A nanobody against a blue copper domain

The target is a blue (type 1) copper domain-containing protein from Alphaproteobacteria.

Target sequence: MFLDRRTVTAMLVGLGFSGRAAWAQGKTVDVSMAQSPKMRFVPETVTVKAGDTVKWTNPHNISHTVTFDPSKAATAANAALPAGVEPFDSGAVEEEGTFSHTFTVKGTYKYVCAYHEAMGMVGTVIVT

Starting nanobody, numbered sequentially along the chain: EVQLVESGGGLVQAGGSLRLSCVASGIIDDSKEVAWYRQPPGNERDWVATIFDTLTFYADSVKGRFTVSRDNAKNTLYLQMNSLEPEDTATYYCWDMSDSIWGQGTLVTVSS

Computed backbone of the complex, before any changes:
């Protein structure tokens, strides 16, 4: 006879279930830009699954970059990318700044701080 | 734009010491990151040492023999080089990690 609140109530119960299932997304892995005992990425190597995000944080007043671009590295092999991946770069990451990137193509990604590569400030992301 | 002028190079016997100076045309204080580089004859520039505020960093090849320091009152950076080896022969440069230009450098020759 009347299609009213009872039908709406049943649909609202269905919404509760979808909320629990909808957020199976990739993990975020943190990397810090440290300066003691030397300027470096901590951890230097991280392993993530395709769909995971890496977040770089600079807690210090020395600027850094996260440079996945062989043409911007002093040694191209320090910023080598998997085949078919286009280069990318954070630009300057200043004090309290962050850079995040979601990795979707499997392989080994090498990167540098373009300012401090000569001091050994390099890193690796392994995407499985 | 900050210009940096290196001095104090020369000919020295192996095992000897030299102190290099780097004088800036602008203000170089604790907030500036400054590095020493060297270019051996016929080779690329290599990083030697960096100073930022109270933090100092050294290439493995010079650690324990070289000391970088700053005198803010004189607007001058120093590289104290001890226990010099023939492999330390190079033109030495200082470099402000901000947007400075490479200068002429100062030549250090270490004879055996």
């Amino acid at each position: 006879m009347f299609l009213d609140r009872r039908t709406v109530t049943a649909m609202l119960v269905g919404l509760g279930f979808s909320g629990r299932a909808a957020w199976a997304q990739g993990k975020t892995v943190d990397v810090s830009m440290a300066q003691s005992p030397k300027m470096r990425f901590v951890p230097e190597t991280v392993t993530v699954k395709a769909g995971d995000t890496v977040k770089w944080t600079n807690p210090h007043n020395i600027s850094h970059t996260v440079t996945f671009d062989p043409s911007k590295a002093a040694t191209a092999a320090n910023a080598a990318l998997p085949a078919g991946v286009e280069p990318f770069d954070s630009g300057a990451v200043e004090e309290e700044g962050t850079f995040s990137h979601t990795f979707t193509v499997k392989g080994t990604y090498k990167y540098v701080c373009a300012y401090h590569e000569a001091m050994g400030m390099v890193g690796t992301v392994i995407v499985t | 734009e900050v210009q940096l002028v290196e001095s104090g190079g020369g000919l020295v016997q192996a095992g000897g010491s030299l102190r290099l100076s780097c004088v800036a045309s602008g203000i170089i204080d604790d907030s500036k990151e400054v590095a020493w580089y060297r270019q051996p004859p016929g080779n690329e520039r290599d990083w030697v040492a960096t100073i930022f505020d109270t933090l100092t960093f050294y290439a493995d090849s010079v650690k324990g023999r070289f000391t970088v320091s700053r005198d803010n009152a004189k607007n001058t950076l120093y590289l104290q080089m001890n226990s010099l080896e023939p492999e330390d022969t190079a033109t030495y440069y200082c470099w402000d990690m901000s947007d400075s230009i490479w200068g002429q450098g100062t030549l250090v020759t270490v004879s055996s």

All structures and binding outcomes here were computed rather than measured.

For the D30S variant, the predicted strength of binding shrank, and the starting design was kept. The binder's D30, in CDR1, had no lasting contact with the target, and the serine variant could not be placed reliably, so the contacts do not explain the loss.

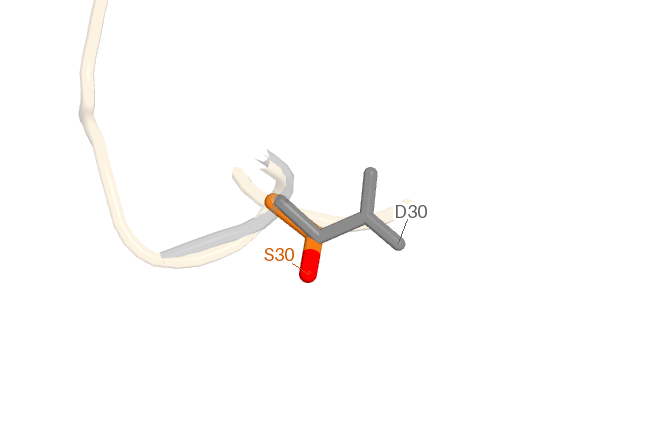
D30S overlaid on the earlier pose, with the old side chain gray, the new one orange and no target residue (blue elsewhere) close enough to draw. Dashes in these pictures mark polar contacts in a single prediction; the description keeps to bonds found in a majority of the models.

Applied to the starting design, E33H/F57H was predicted to be detrimental to binding. In CDR1, E33 had hydrogen-bonded to the target's H116, while F57 in CDR2 had rested against the target's K38, M39 and M119. The variant's pose was uncertain, and either histidine could have been responsible.

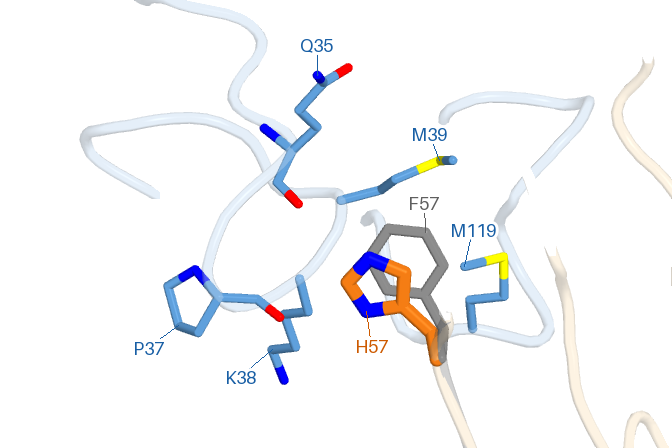
F57H overlaid on the earlier pose, beside target residues Q35, P37, K38, M39 and M119.

Compared with the starting design, the binder carrying F57W showed a large gain in predicted affinity and became the best design so far. Tryptophan kept the target's M39 and M119, traded contact with K38 for Q35, and hydrogen-bonded to the Q35 backbone. The binder's E33 also gained contact with the target's I62. An indole suits this spot, probably because it offers the methionines a broad face while carrying an NH donor that phenylalanine lacks.

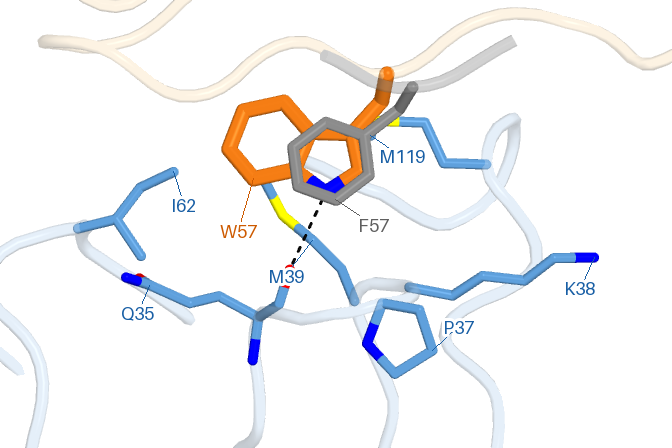
F57W among target residues Q35, P37, K38, M39, I62 and M119.

The F52H/W57V variant was expected to bind far more weakly than the best design so far, and had no dependable pose. F52, also in CDR2, had lain against the target's N61 and I62. Histidine made that ring more polar while valine removed the neighbouring indole, and their effects could not be separated.

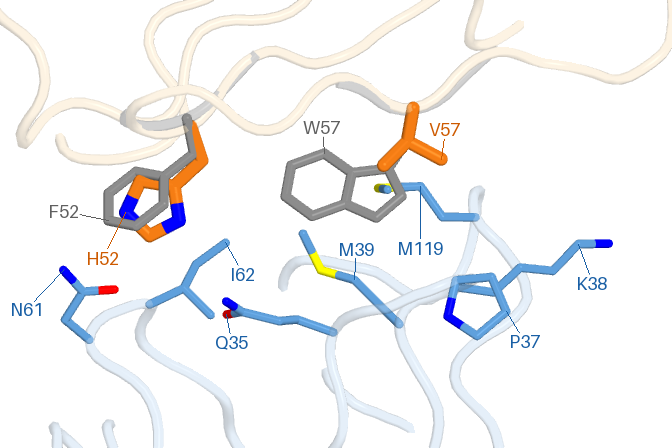
F52H/W57V overlaid on the earlier pose, near target residues Q35, P37, K38, M39, N61, I62 and M119.

For the F52N/M97L variant, predicted affinity fell steeply. Besides replacing the ring next to the target's N61 and I62 with a small amide, it altered M97 in CDR3, which had leaned on the target's Y115. Asparagine was the more drastic chemical change, but with both substitutions present and no trustworthy pose, the cause stayed open.

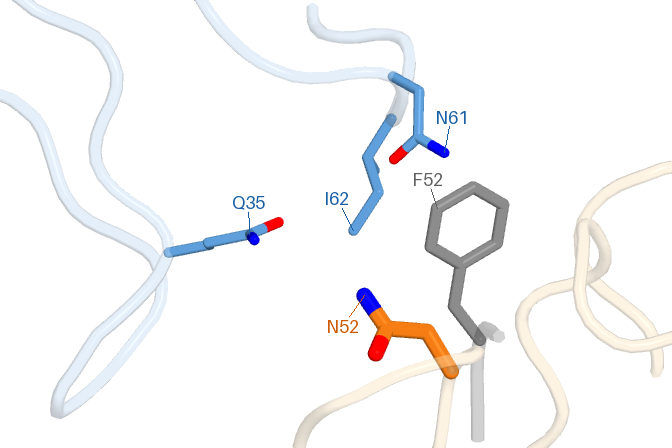
F52N beside target residues Q35, N61 and I62.

For the D29L/S98R variant, the modelled strength of binding grew, and both substitutions were carried forward. Position 29 in CDR1 had no stable target contact before or after. In CDR3, S98 had none either, whereas arginine just grazed the target's S63. The framework residue Y37 also came against the target's A118. These modest changes did not reveal which substitution mattered.

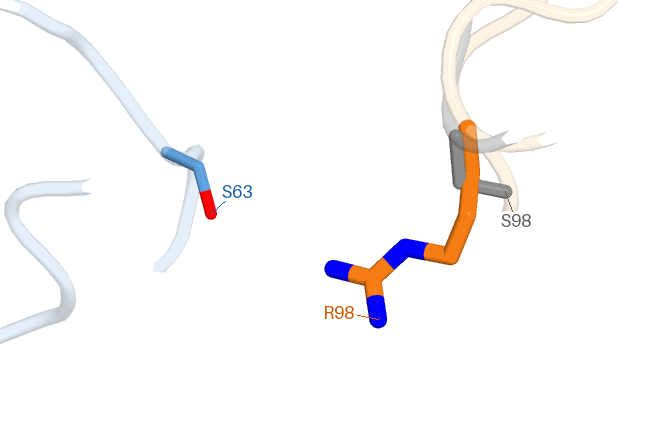
S98R next to the target's S63.

Applied to this new binder, M97I was predicted to be beneficial, and it was retained. Both side chains lay against the target's Y115, so no new partner explained the gain. The branched, less flexible isoleucine may have fitted the tyrosine ring more snugly.

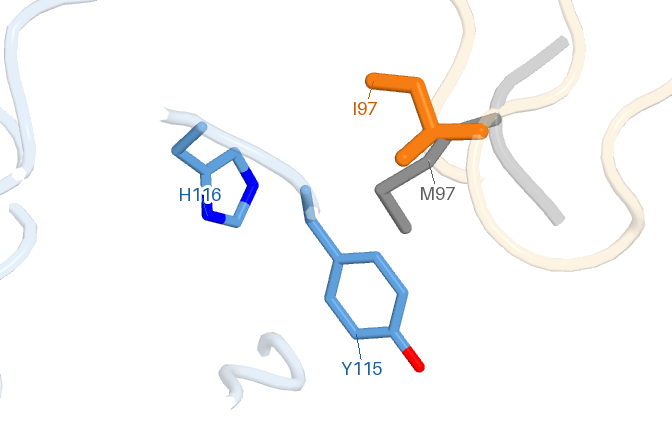
M97I beside target residues Y115 and H116.

In comparison to the best design so far, the binder carrying W57F showed a loss of predicted affinity. By now W57 touched the target's M39, I62 and M119 and still bonded to the Q35 backbone. Phenylalanine held only the methionines, and the binder's T50 lost contact with the target's M119. This reversal supported the idea that the indole's extra surface and donor were useful.

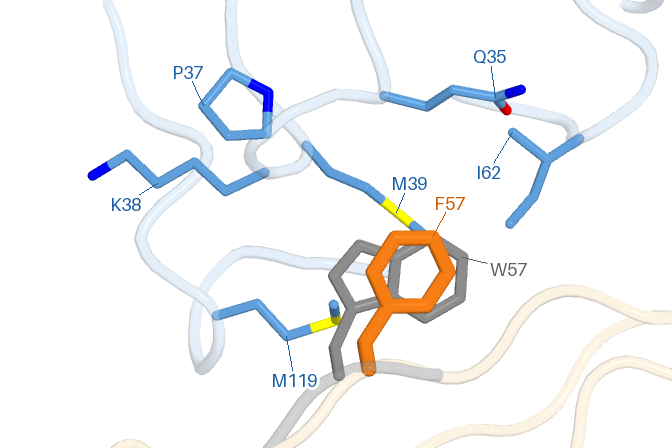
W57F among target residues Q35, P37, K38, M39, I62 and M119.

The F52R variant was expected to bind much more weakly than the best design so far, and no reliable pose emerged. This time position 52 changed alone. A long, charged side chain was presumably a poor replacement for the ring that had covered the target's N61 and nonpolar I62.

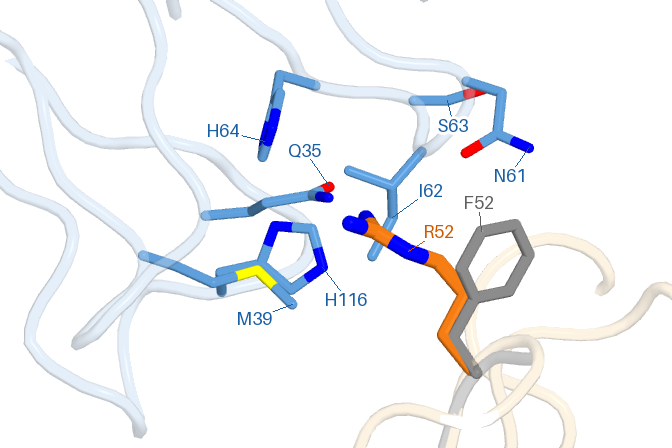
F52R overlaid on the earlier pose, near target residues Q35, M39, N61, I62, S63, H64 and H116.

For the W57T variant, computed affinity dropped sharply. Threonine sustained none of tryptophan's contacts with the target's Q35, M39, I62 and M119, and the binder's E33 lost touch with I62. Phenylalanine had preserved the methionine contacts at a smaller cost, which suggested that reach and nonpolar bulk mattered here.

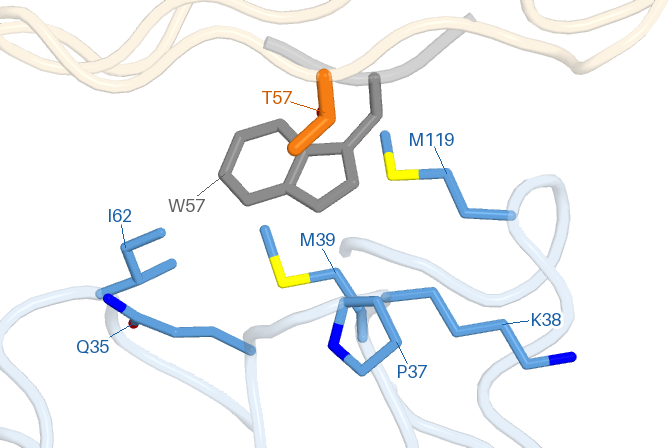
W57T with target residues Q35, P37, K38, M39, I62 and M119.

For the E33T variant, the predicted strength of binding shrank greatly. Glutamate had lain along the target's I62 and H116 and hydrogen-bonded to the histidine. Threonine only brushed them and made no such bond. Although it is also polar, it was probably too short to stand in for a carboxylate.

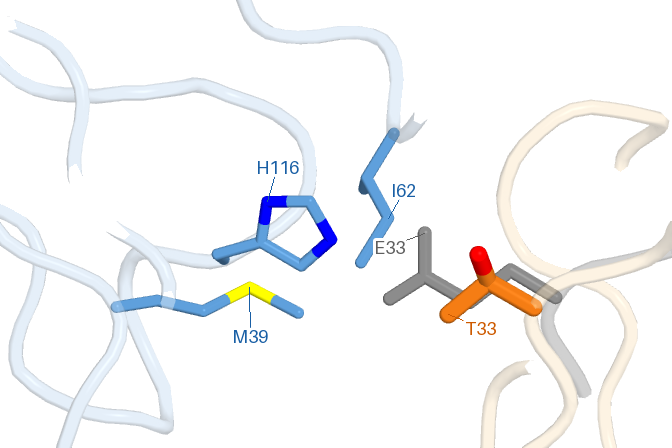
E33T near target residues M39, I62 and H116.

Applied to the best design so far, T50V was predicted to be roughly neutral, and it was not adopted. Both threonine and valine at this CDR2 position touched the target's M119. They are nearly the same shape, so the hydroxyl apparently added little.

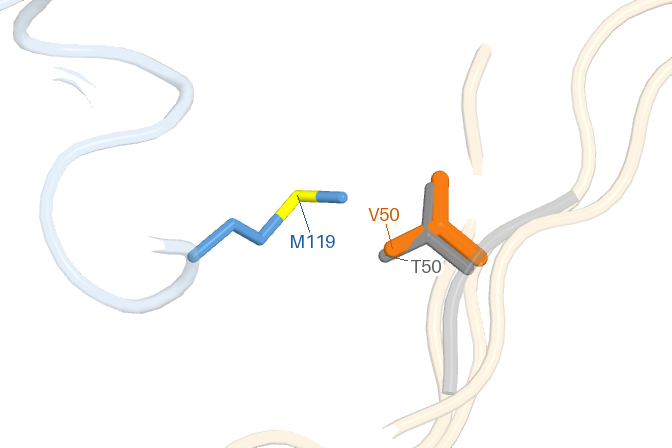
T50V beside the target's M119.

Against the best design so far, the binder carrying E33Y showed a large loss of predicted affinity. Tyrosine gave up the hydrogen bond to the target's H116, bonded instead to the S63 backbone, and lay against Y115 and H116. The pose shifted. The binder's Y37 and W95 met the target's A74, and its L55 met the target's I62, but its T50 left the target's M119 and its F52 left the target's N61 and I62. The new contacts evidently did not repay those displaced.

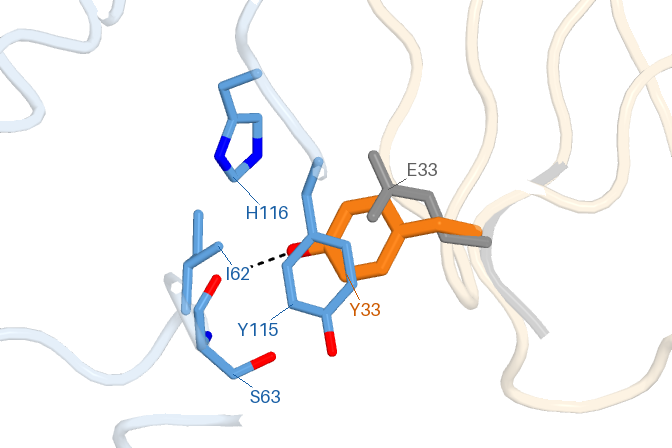
E33Y with the old binder overlaid on the new pose, near target residues I62, S63, Y115 and H116.

The F52S/W57G variant was expected to bind far more weakly than the best design so far, and its placement was unresolved. It stripped away both CDR2 rings, which had covered the target's N61, I62, M39 and M119, along with the side chain bonded to the Q35 backbone. Each loss was probably costly, though their shares were unknown.

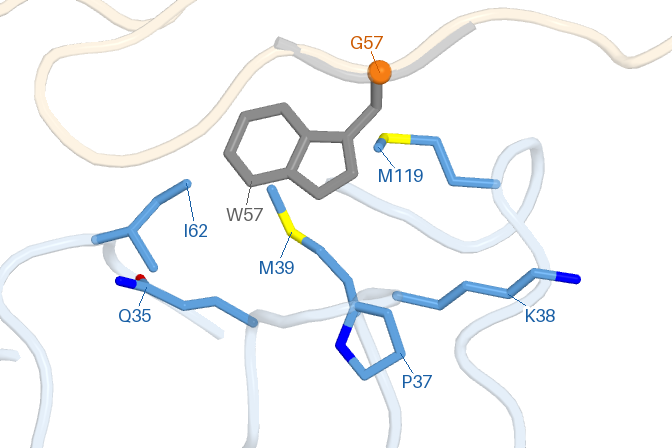
W57G overlaid on the earlier pose, among target residues Q35, P37, K38, M39, I62 and M119.

For the W57F/R98N variant, predicted affinity fell a long way. Phenylalanine again kept only the target's two methionines, and the binder's T50 again lost M119. In the best design so far, R98 lay against and hydrogen-bonded to the target's S63 and Y115, and formed a salt bridge with its E94. The shorter, uncharged asparagine merely skimmed Y115. Because W57F alone had cost less, the arginine likely made a contribution of its own.

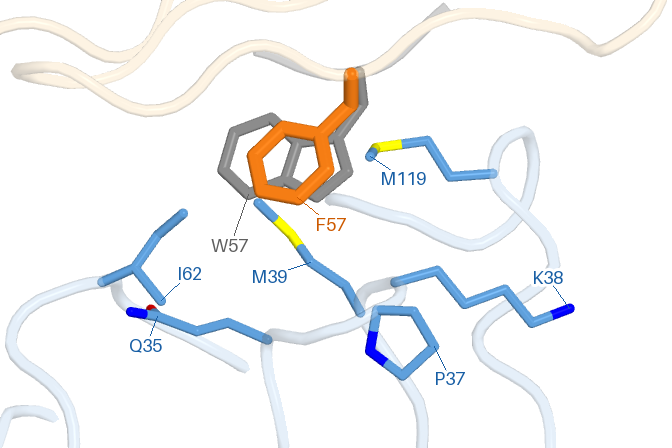
W57F beside target residues Q35, P37, K38, M39, I62 and M119.

For the F52L variant, the modelled strength of binding shrank. Leucine stayed against the target's I62 but lacked the ring's contact with N61. The loss was milder than with arginine, suggesting that nonpolar character did part of the job and phenylalanine's larger, flat surface did more.

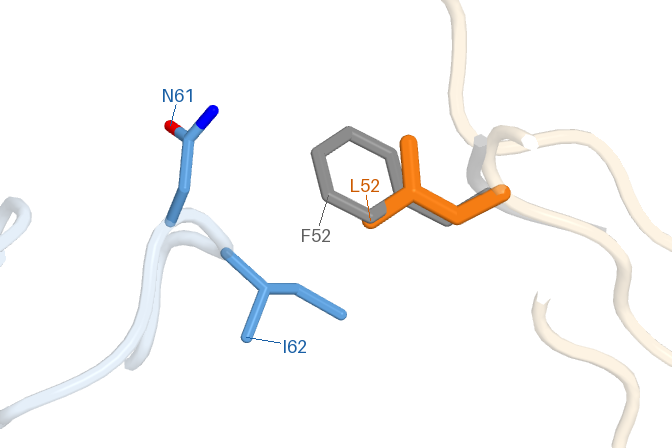
F52L next to target residues N61 and I62.

The best design overall carried D29L/F57W/M97I/S98R. It had a confidently modelled interface and was predicted to bind far better than the starting nanobody.

Final sequence: EVQLVESGGGLVQAGGSLRLSCVASGIILDSKEVAWYRQPPGNERDWVATIFDTLTWYADSVKGRFTVSRDNAKNTLYLQMNSLEPEDTATYYCWDIRDSIWGQGTLVTVSS

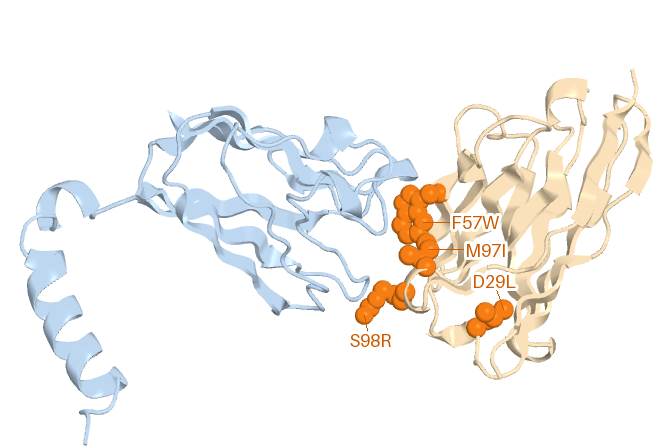
The final complex, with the target pale blue, the binder pale orange and side chains that differ from the start shown as orange spheres.

For this target, the predictions favor aromatic side chains in CDR2: tryptophan at binder position 57, covering the target's M39, I62 and M119 and bonding to the Q35 backbone, and phenylalanine at 52, against the target's N61 and I62. They favor glutamate at binder position 33 for the target's H116, isoleucine over methionine at 97 for the target's Y115, and arginine at 98 to reach the target's S63, Y115 and E94. Threonine or valine served at binder position 50. The framework's Y37 and W47 covered the target's A118, with W47 also meeting M119, but neither was varied, and L29 was never tested alone.

The predictions disfavor smaller side chains at binder position 57, a charged or smaller one at 52, shortening 98, and either a short side chain or a bulky ring at 33. They also urge care away from the interface, since D30S weakened modelled binding from a position with no lasting target contact.